Researcher: The target is an XRE family transcriptional regulator from Limnoglobus roseus: MPFSGQKMRELREEAGVDREQLANEVGSTKQYISHLENGVKKNPAFDLVERLAKALGTECTAFAADGVAEQEEPPTPKKKPRK

The starting nanobody, numbered sequentially along its chain, is: QVQLQESGGGLVMTGGSLRLSCAVSGRSGSYYNVAWFRQAPGKEREFVSGMRSYDGITYSADSVKDRFTISRDKTKNTVYLQMNSLKPEDTAVYYCAARVPFSSLSSWGESEFRYWGQGTQVTVSS

This is the structural model for those sequences.
């Protein structure tokens, strides 16, 4: 579900690949890869995630954030302003 | 983080055989494209044989393709070079090297390989 730039960075480093090499392989830019890893960009297109997984020898699920996306807050009943 | 360690070198007579091993640690060697290179004294390092990771297809330099065979054992995370019919001109330090299996990295030039072992000496005597 939510994309984890940290997981991507870990997998990239385990593969021995720098950001420029990964960007070239997946048809992106070094800057965009950096922004994903650092959390500046959080919503990569699904087809890019598929290319990242293929390039790094893994599945798209390896980029899923660890349980962080569970409930941030229980929905409060329309108590929000109207109001 | 990825480390490569060669073994199996030594002294052998012309016409003999050796099998070199390259143990890959850190990450599965079945992910990486792995190749053997060699460097004779006073010469540039040259490609010997390589294996494409995802399908195991192999490539060899013309000078060795009828005599040397690269293979792997995924369970031991090890790549081998079987060297048969050895000649004195095969005398060199042999290195194993690894690179990511990116489609944009399709040559077997040494500049595309990021990880290198320390080398093992093969000496072929008359």
């Amino acid at each position: 579900m939510p994309f984890s730039g940290q997981k991507m960075r870990e997998l990239r480093e385990e593969a021995g690949v720098d950001r420029e090499q990964l960007a070239n392989e997946v048809g992106s830019t070094k800057q965009y890869i950096s922004h994903l890893e650092n959390g500046v960009k959080k919503n990569p297109a699904f087809d890019l995630v598929e290319r990242l997984a293929k390039a790094l020898g893994t599945e798209c699920t390896a980029f899923a954030a660890d349980g962080v996306a569970e409930q941030e807050e229980p929905p409060t009943p329309k108590k929000k302003p109207r109001k | 983080q990825v480390q490569l360690q060669e073994s199996g070198g030594g002294l052998v007579m012309t016409g003999g055989s050796l099998r070199l091993s390259c143990a890959v640690s850190g990450r599965s060697g079945s992910y990486y494209n792995v190749a053997w290179f060699r460097q004779a004294p006073g010469k540039e390092r040259e490609f010997v044989s390589g294996m494409r990771s995802y399908d195991g297809i192999t490539y060899s330099a013309d000078s060795v393709k009828d005599r040397f065979t690269i293979s792997r054992d995924k369970t031991k995370n090890t790549v081998y070079l079987q060297m048969n019919s050895l000649k004195p001109e095969d005398t060199a330090v042999y290195y194993c090297a690894a690179r990511v299996p990116f489609s944009s990295l399709s040559s077997w030039g040494e500049s595309e390989f990021r990880y290198w072992g320390q080398g093992t000496q093969v000496t072929v005597s008359s």

Modeller: Every structure and binding outcome here is a prediction from modelled complexes, with nothing measured.

Researcher: The first mutant changes the binder's S to P at position 28, in CDR1, and L to Y at position 105, in CDR3. Is it a downgrade from the starting design?

Modeller: No, it is a predicted upgrade and becomes the reference, the best design so far. Position 28 has no steady contact before or after, and Y105 only grazes the target's Q21. The pose shifts, however: the binder's R27 meets target L11, while its Y31 gains a backbone hydrogen bond with G57 and rests against T58. Better seating of CDR1 may explain the gain, but neither substitution can be credited alone.

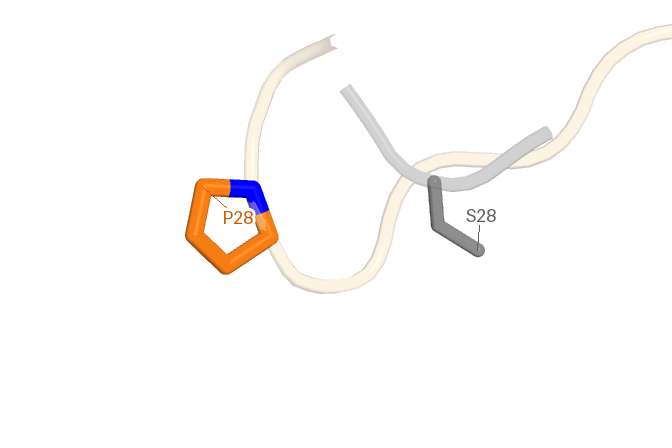
S to P at position 28, with the old binder overlaid on the new pose and no target residue near enough to draw; close-ups show old side chains gray, new ones orange and target residues blue. Dashes in these pictures mark polar contacts in a single prediction; the text counts only contacts that most of the models share.

Researcher: Does Y to D at position 115, in CDR3, leave binding unchanged?

Modeller: No, predicted binding goes down. Y115 hydrogen-bonds to the backbone of the target's E14, whereas aspartate makes no lasting contact. It is probably too short, and its charge is ill suited to a neighbouring glutamate. The pose shifts, and despite new contacts elsewhere, the binder's V100 and F102 lose target L56 and L22, respectively.

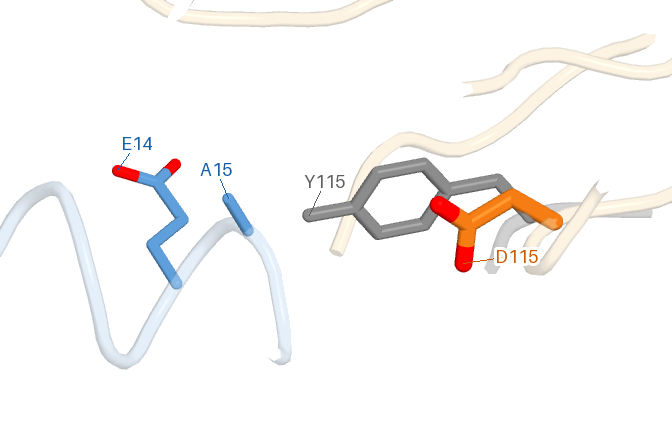
Y to D at position 115, with target E14 and A15.

Researcher: Evaluate F to Y at position 102, in CDR3: better, worse or equivalent?

Modeller: A much worse binder in the predictions. F102 lies against the target's V17, Q21, L22, E25 and A55, but with tyrosine no reliable pose emerges. That patch is largely nonpolar, so the added hydroxyl may lack room or a hydrogen-bonding partner.

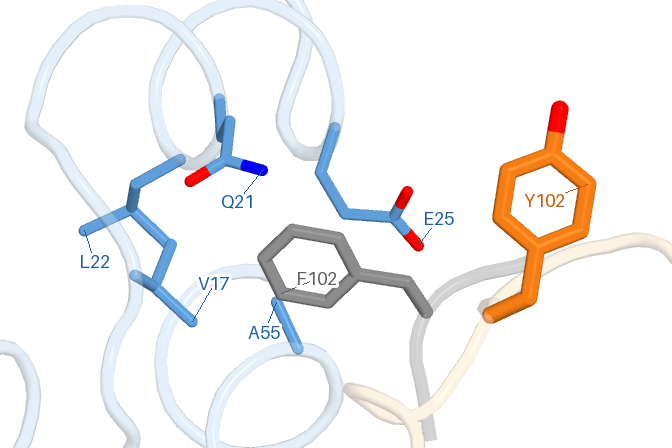
F to Y at position 102, with target V17, Q21, L22, E25 and A55.

Researcher: Should G to L at position 29, in CDR1, count as a gain of binding?

Modeller: No, it is predicted to lose binding. G29 brushes the target's G57, T58 and E59, while leucine holds no steady contact. The pose moves: the binder's R27 trades target L11 for a salt bridge with E10, and Y31 finds new packing but loses its backbone bond to G57. Glycine's small size or flexibility may let CDR1 sit close.

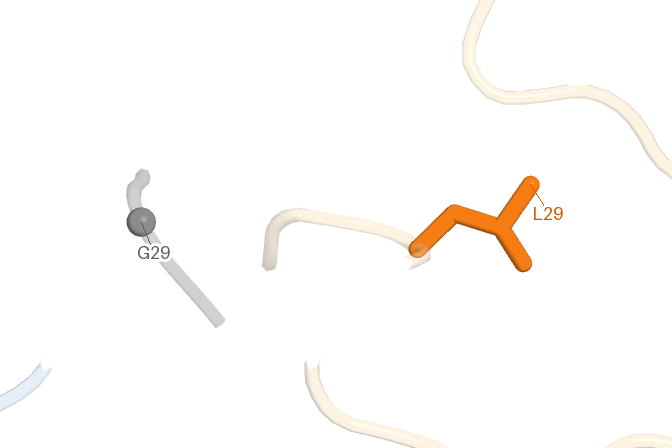
G to L at position 29, with the old binder overlaid on the new pose and no target residue within drawing range.

Researcher: I'm curious whether F to L at position 102 holds the target more firmly than the reference does.

Modeller: Yes, more firmly by prediction, and this becomes the reference. Leucine keeps the target's V17, E25 and A55, giving up Q21 and L22. In the shifted pose, the binder's V100 settles against target A15, though S104 loses its hydrogen bonds to E25. Together with the tyrosine result, this suggests the patch prefers a compact, nonpolar side chain.

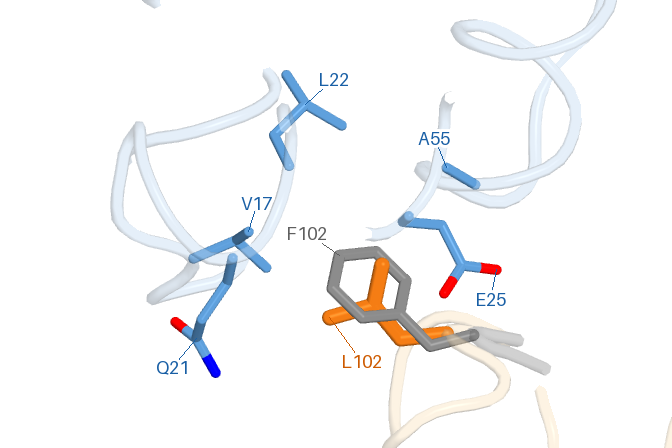
F to L at position 102, with target V17, Q21, L22, E25 and A55.

Researcher: True or false: Y to P at position 105 weakens the binder.

Modeller: True, it is predicted to be far weaker. Tyrosine only skims the target's G16, V17 and Q21; proline loses those touches, while the binder's L102 picks up Q21. Such small changes hardly explain the drop. Proline restricts the backbone and lacks an amide hydrogen, so it may distort CDR3.

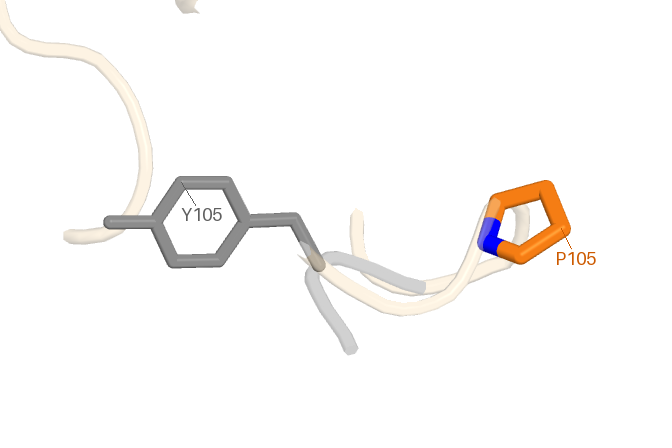
Y to P at position 105, with the old binder overlaid on the new pose and no target residue close enough to show.

Researcher: Is Y to M at position 115 a step down from the reference?

Modeller: Yes, a predicted downgrade. Methionine lightly touches the target's E14 and A15 but cannot reproduce tyrosine's hydrogen bond to the E14 backbone. The binder's R114 loses its bond to that backbone too, although V2 gains one to E14. Both replacements at 115 lack the ring and hydroxyl, which suggests tyrosine's reach and hydrogen bonding matter.

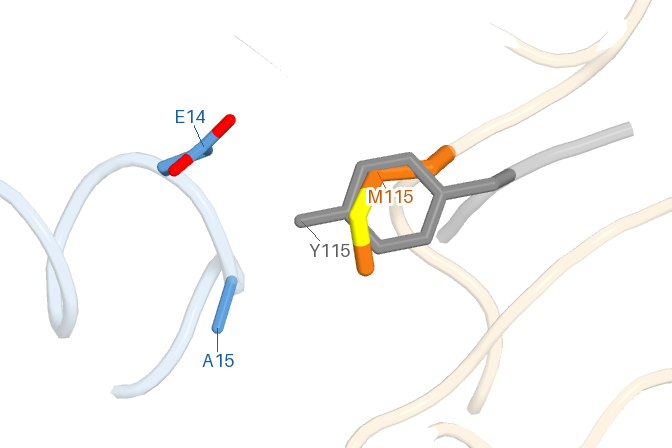
Y to M at position 115, with target E14 and A15.

Researcher: Does binding stay the same with Y to Q at both positions 31 and 105?

Modeller: No, predicted binding falls sharply, and the complex has no dependable pose. In the reference, Y31 lies against the target's G57 and T58 and shares a backbone hydrogen bond with G57, while Y105 makes only glancing contacts. Losing the ring at 31 is a plausible cause, but the two substitutions cannot be separated.

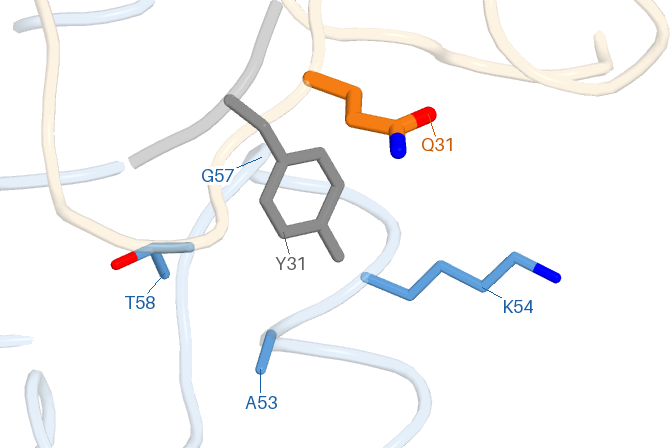
Y to Q at position 31, with target A53, K54, G57 and T58.

Researcher: How does E to R at position 112, in CDR3, rate: better, worse or equivalent?

Modeller: Far worse, according to the model. Neither residue contacts the target steadily, so the contacts offer no explanation. Reversing the charge might upset interactions that shape CDR3, which also carries R99 and R114.

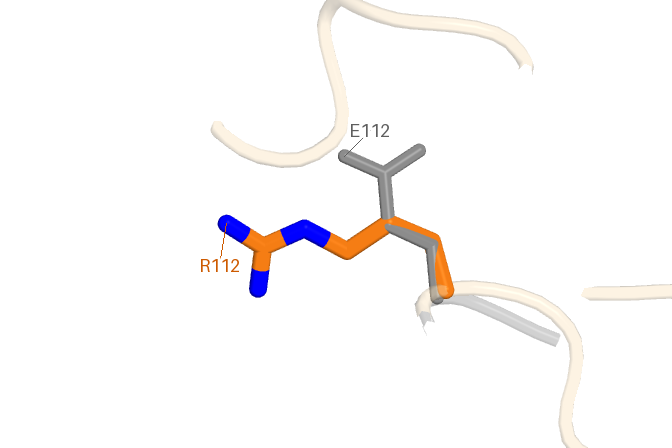
E to R at position 112, with no target residue near enough to draw.

Researcher: Is there a gain of binding from R to G at position 27, in CDR1, with P to F at position 101, in CDR3?

Modeller: No, a large loss is predicted, and the pose becomes uncertain. In the reference, R27 leans on the target's L11 and forms a salt bridge with E14, and P101 sits against G57. Glycine removes the charge pair, while phenylalanine adds bulk and frees the backbone. Either could be responsible.

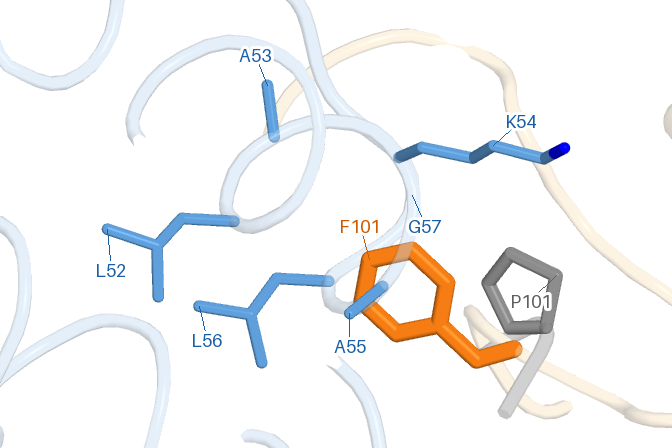
P to F at position 101, with the mutant overlaid on the reference pose beside target residues L52 through G57.

Researcher: Would Y to L at position 32, in CDR1, bind the target more firmly?

Modeller: Yes, much more firmly in the predictions, making it the new reference. Y32 has no steady contact and leucine merely grazes the target's G57, so the benefit looks indirect. The binder's R27 gains hydrogen bonds to the backbone of target L56 and G57, and Y31 gains one to E59. The smaller residue may let CDR1 settle, outweighing the loss of Y31's backbone bond to G57, P101's packing there and Y115's bond to the E14 backbone.

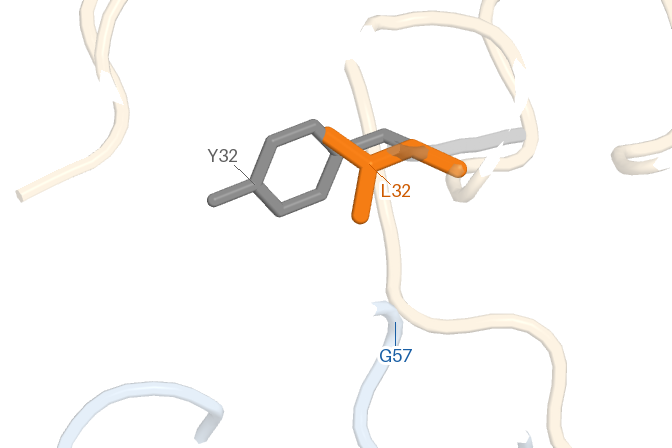
Y to L at position 32, with target G57.

Researcher: True or false: P to G at position 101 makes a weaker binder.

Modeller: True, the model expects a far weaker one. Proline lightly touches the target's E25, K54, A55 and G57, and glycine retains only E25. The binder's R27 also loses its bond to the G57 backbone. Proline's rigidity may hold its neighbours V100 and L102 in place.

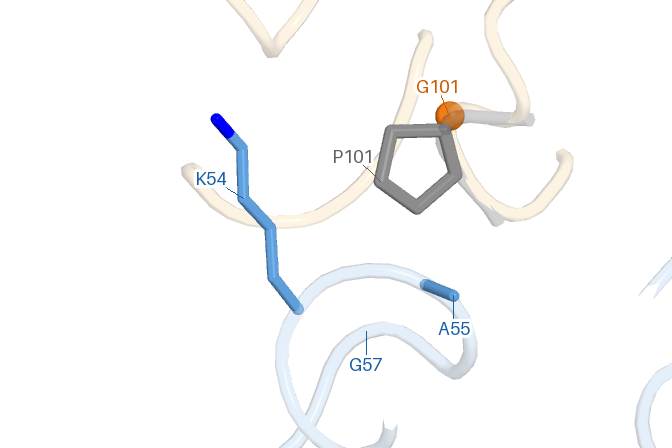
P to G at position 101, with target K54, A55 and G57.

Researcher: Should Y to D at position 54, in CDR2, be considered a downgrade?

Modeller: No, it is predicted to be a lateral move, and the reference stays. Tyrosine rests against the target's K54, whereas aspartate only just reaches it. No salt bridge appears despite the opposite charges, and this contact seems to contribute little.

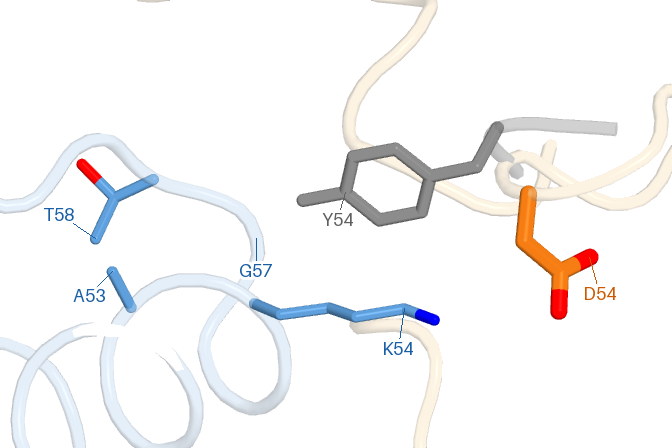
Y to D at position 54, with target A53, K54, G57 and T58.

Researcher: Does Y to D at position 54, combined with I to S at position 57, also in CDR2, leave binding unchanged?

Modeller: Yes, predicted binding is about the same, so neither is carried forward. The binder's D54 now has no steady contact, its position 57 has none with either residue, and its L102 loses target Q21. Both CDR2 positions appear tolerant.

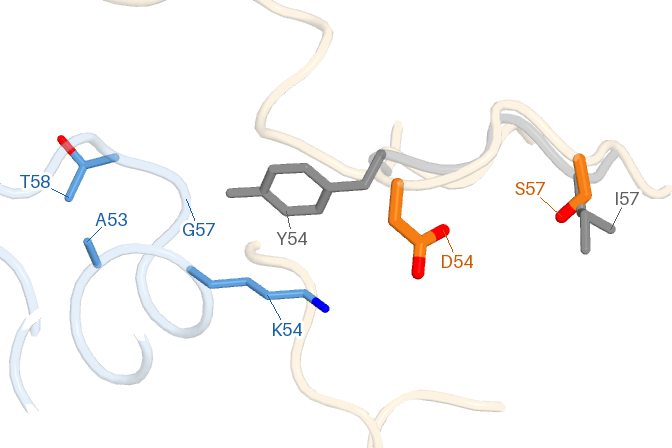
Y to D at position 54 and I to S at position 57, with target A53, K54, G57 and T58.

Researcher: Evaluate P to T at position 101: better, worse or equivalent?

Modeller: A far worse binder by prediction. Threonine still brushes the target's E25, K54 and A55, but no longer G57. The binder's Y54 loses its packing on target K54, and V100 its packing on A15. Every mutant lacking this proline fares badly, consistent with a role in shaping the loop.

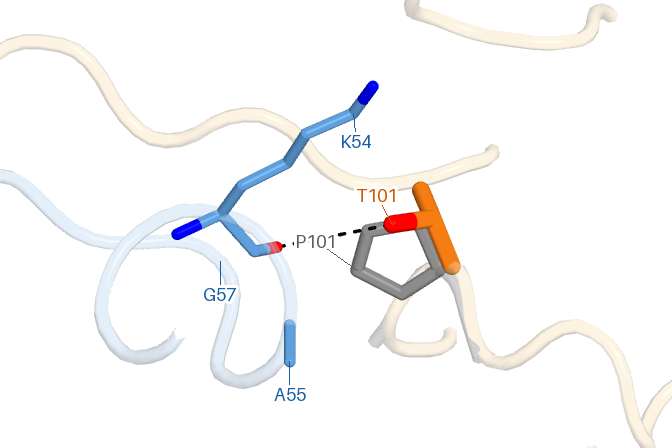
P to T at position 101, with target K54, A55 and G57.

Researcher: Does V to E at position 100, in CDR3, gain binding?

Modeller: No, it is predicted to lose a great deal. Glutamate lies against the target's A15 and L56 just as valine does, which probably puts a charge in nonpolar surroundings. New hydrogen bonds from the binder's V2, R99 and Y105 do not compensate. Its R114 also loses contacts with target E13 and G16, and Y115 loses a hydrogen bond to E14.

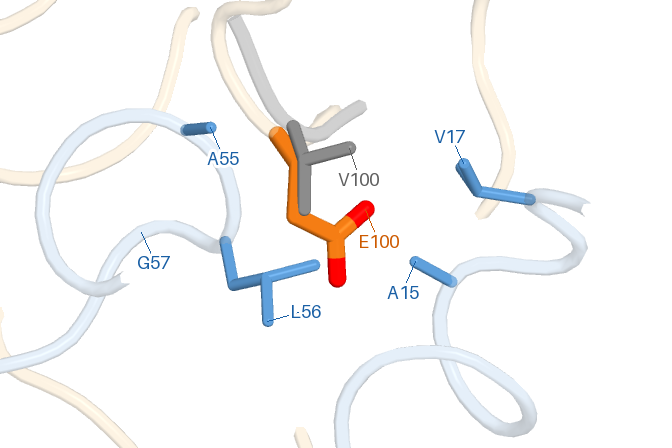
V to E at position 100, with target A15, V17, A55, L56 and G57.

Researcher: I wonder whether S to T at position 107, in CDR3, tightens binding.

Modeller: No, the target is predicted to be held about as firmly, and the reference stands. Neither residue makes steady contact, and the extra methyl group seems easily accommodated.

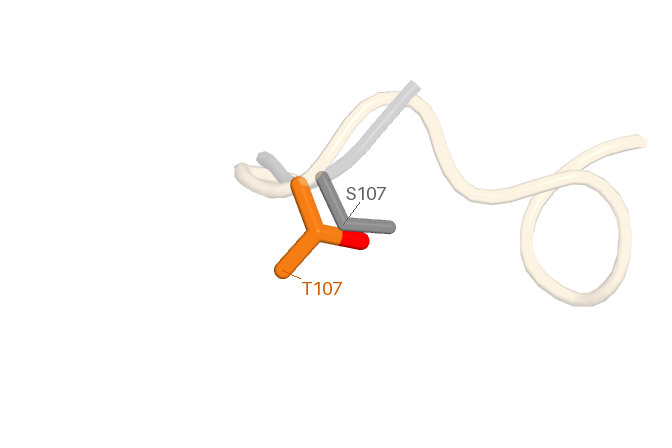
S to T at position 107, with no target residue within drawing range.

Researcher: Which design is best overall?

Modeller: The one with S to P at 28, Y to L at 32, F to L at 102 and L to Y at 105. It is predicted to bind far better than the start, with a confidently modelled interface: QVQLQESGGGLVMTGGSLRLSCAVSGRPGSYLNVAWFRQAPGKEREFVSGMRSYDGITYSADSVKDRFTISRDKTKNTVYLQMNSLKPEDTAVYYCAARVPLSSYSSWGESEFRYWGQGTQVTVSS

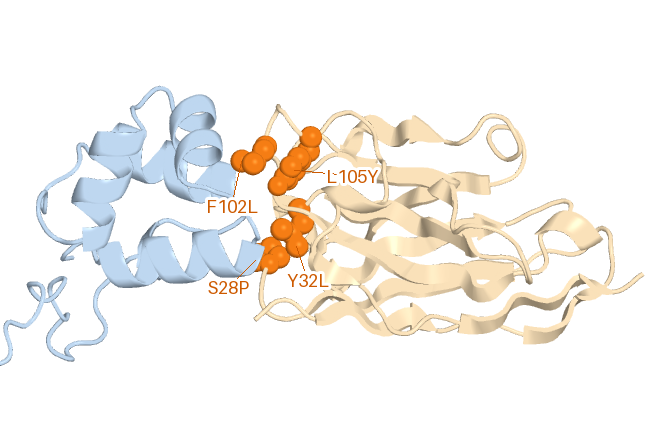
The whole final complex, with the target pale blue, the binder pale orange and side chains that differ from the start as orange spheres.

Researcher: What does this target want from a binder?

Modeller: The predictions favor compact, nonpolar CDR3 side chains against the target's helices: V100 on A15 and L56, and L102 on V17, Q21, E25 and A55, with a rigid P101 between them. Polar contacts surround this core. The binder's S103 hydrogen-bonds to target E25, R114 to the E13 and E14 backbone, and Y115 to E14.

In CDR1, R27 pairs with the target's E14 and bonds to the L56 and G57 backbone, while Y31 covers the G57 to E59 loop, though neither is changed in isolation. Glycine at 29 and leucine at 32 are favored, apparently for seating CDR1.

The predictions disfavor a negative charge at 100, tyrosine at 102, proline at 105, arginine at 112, and replacing P101 or Y115. Binder positions 54, 57 and 107 tolerate the substitutions tried.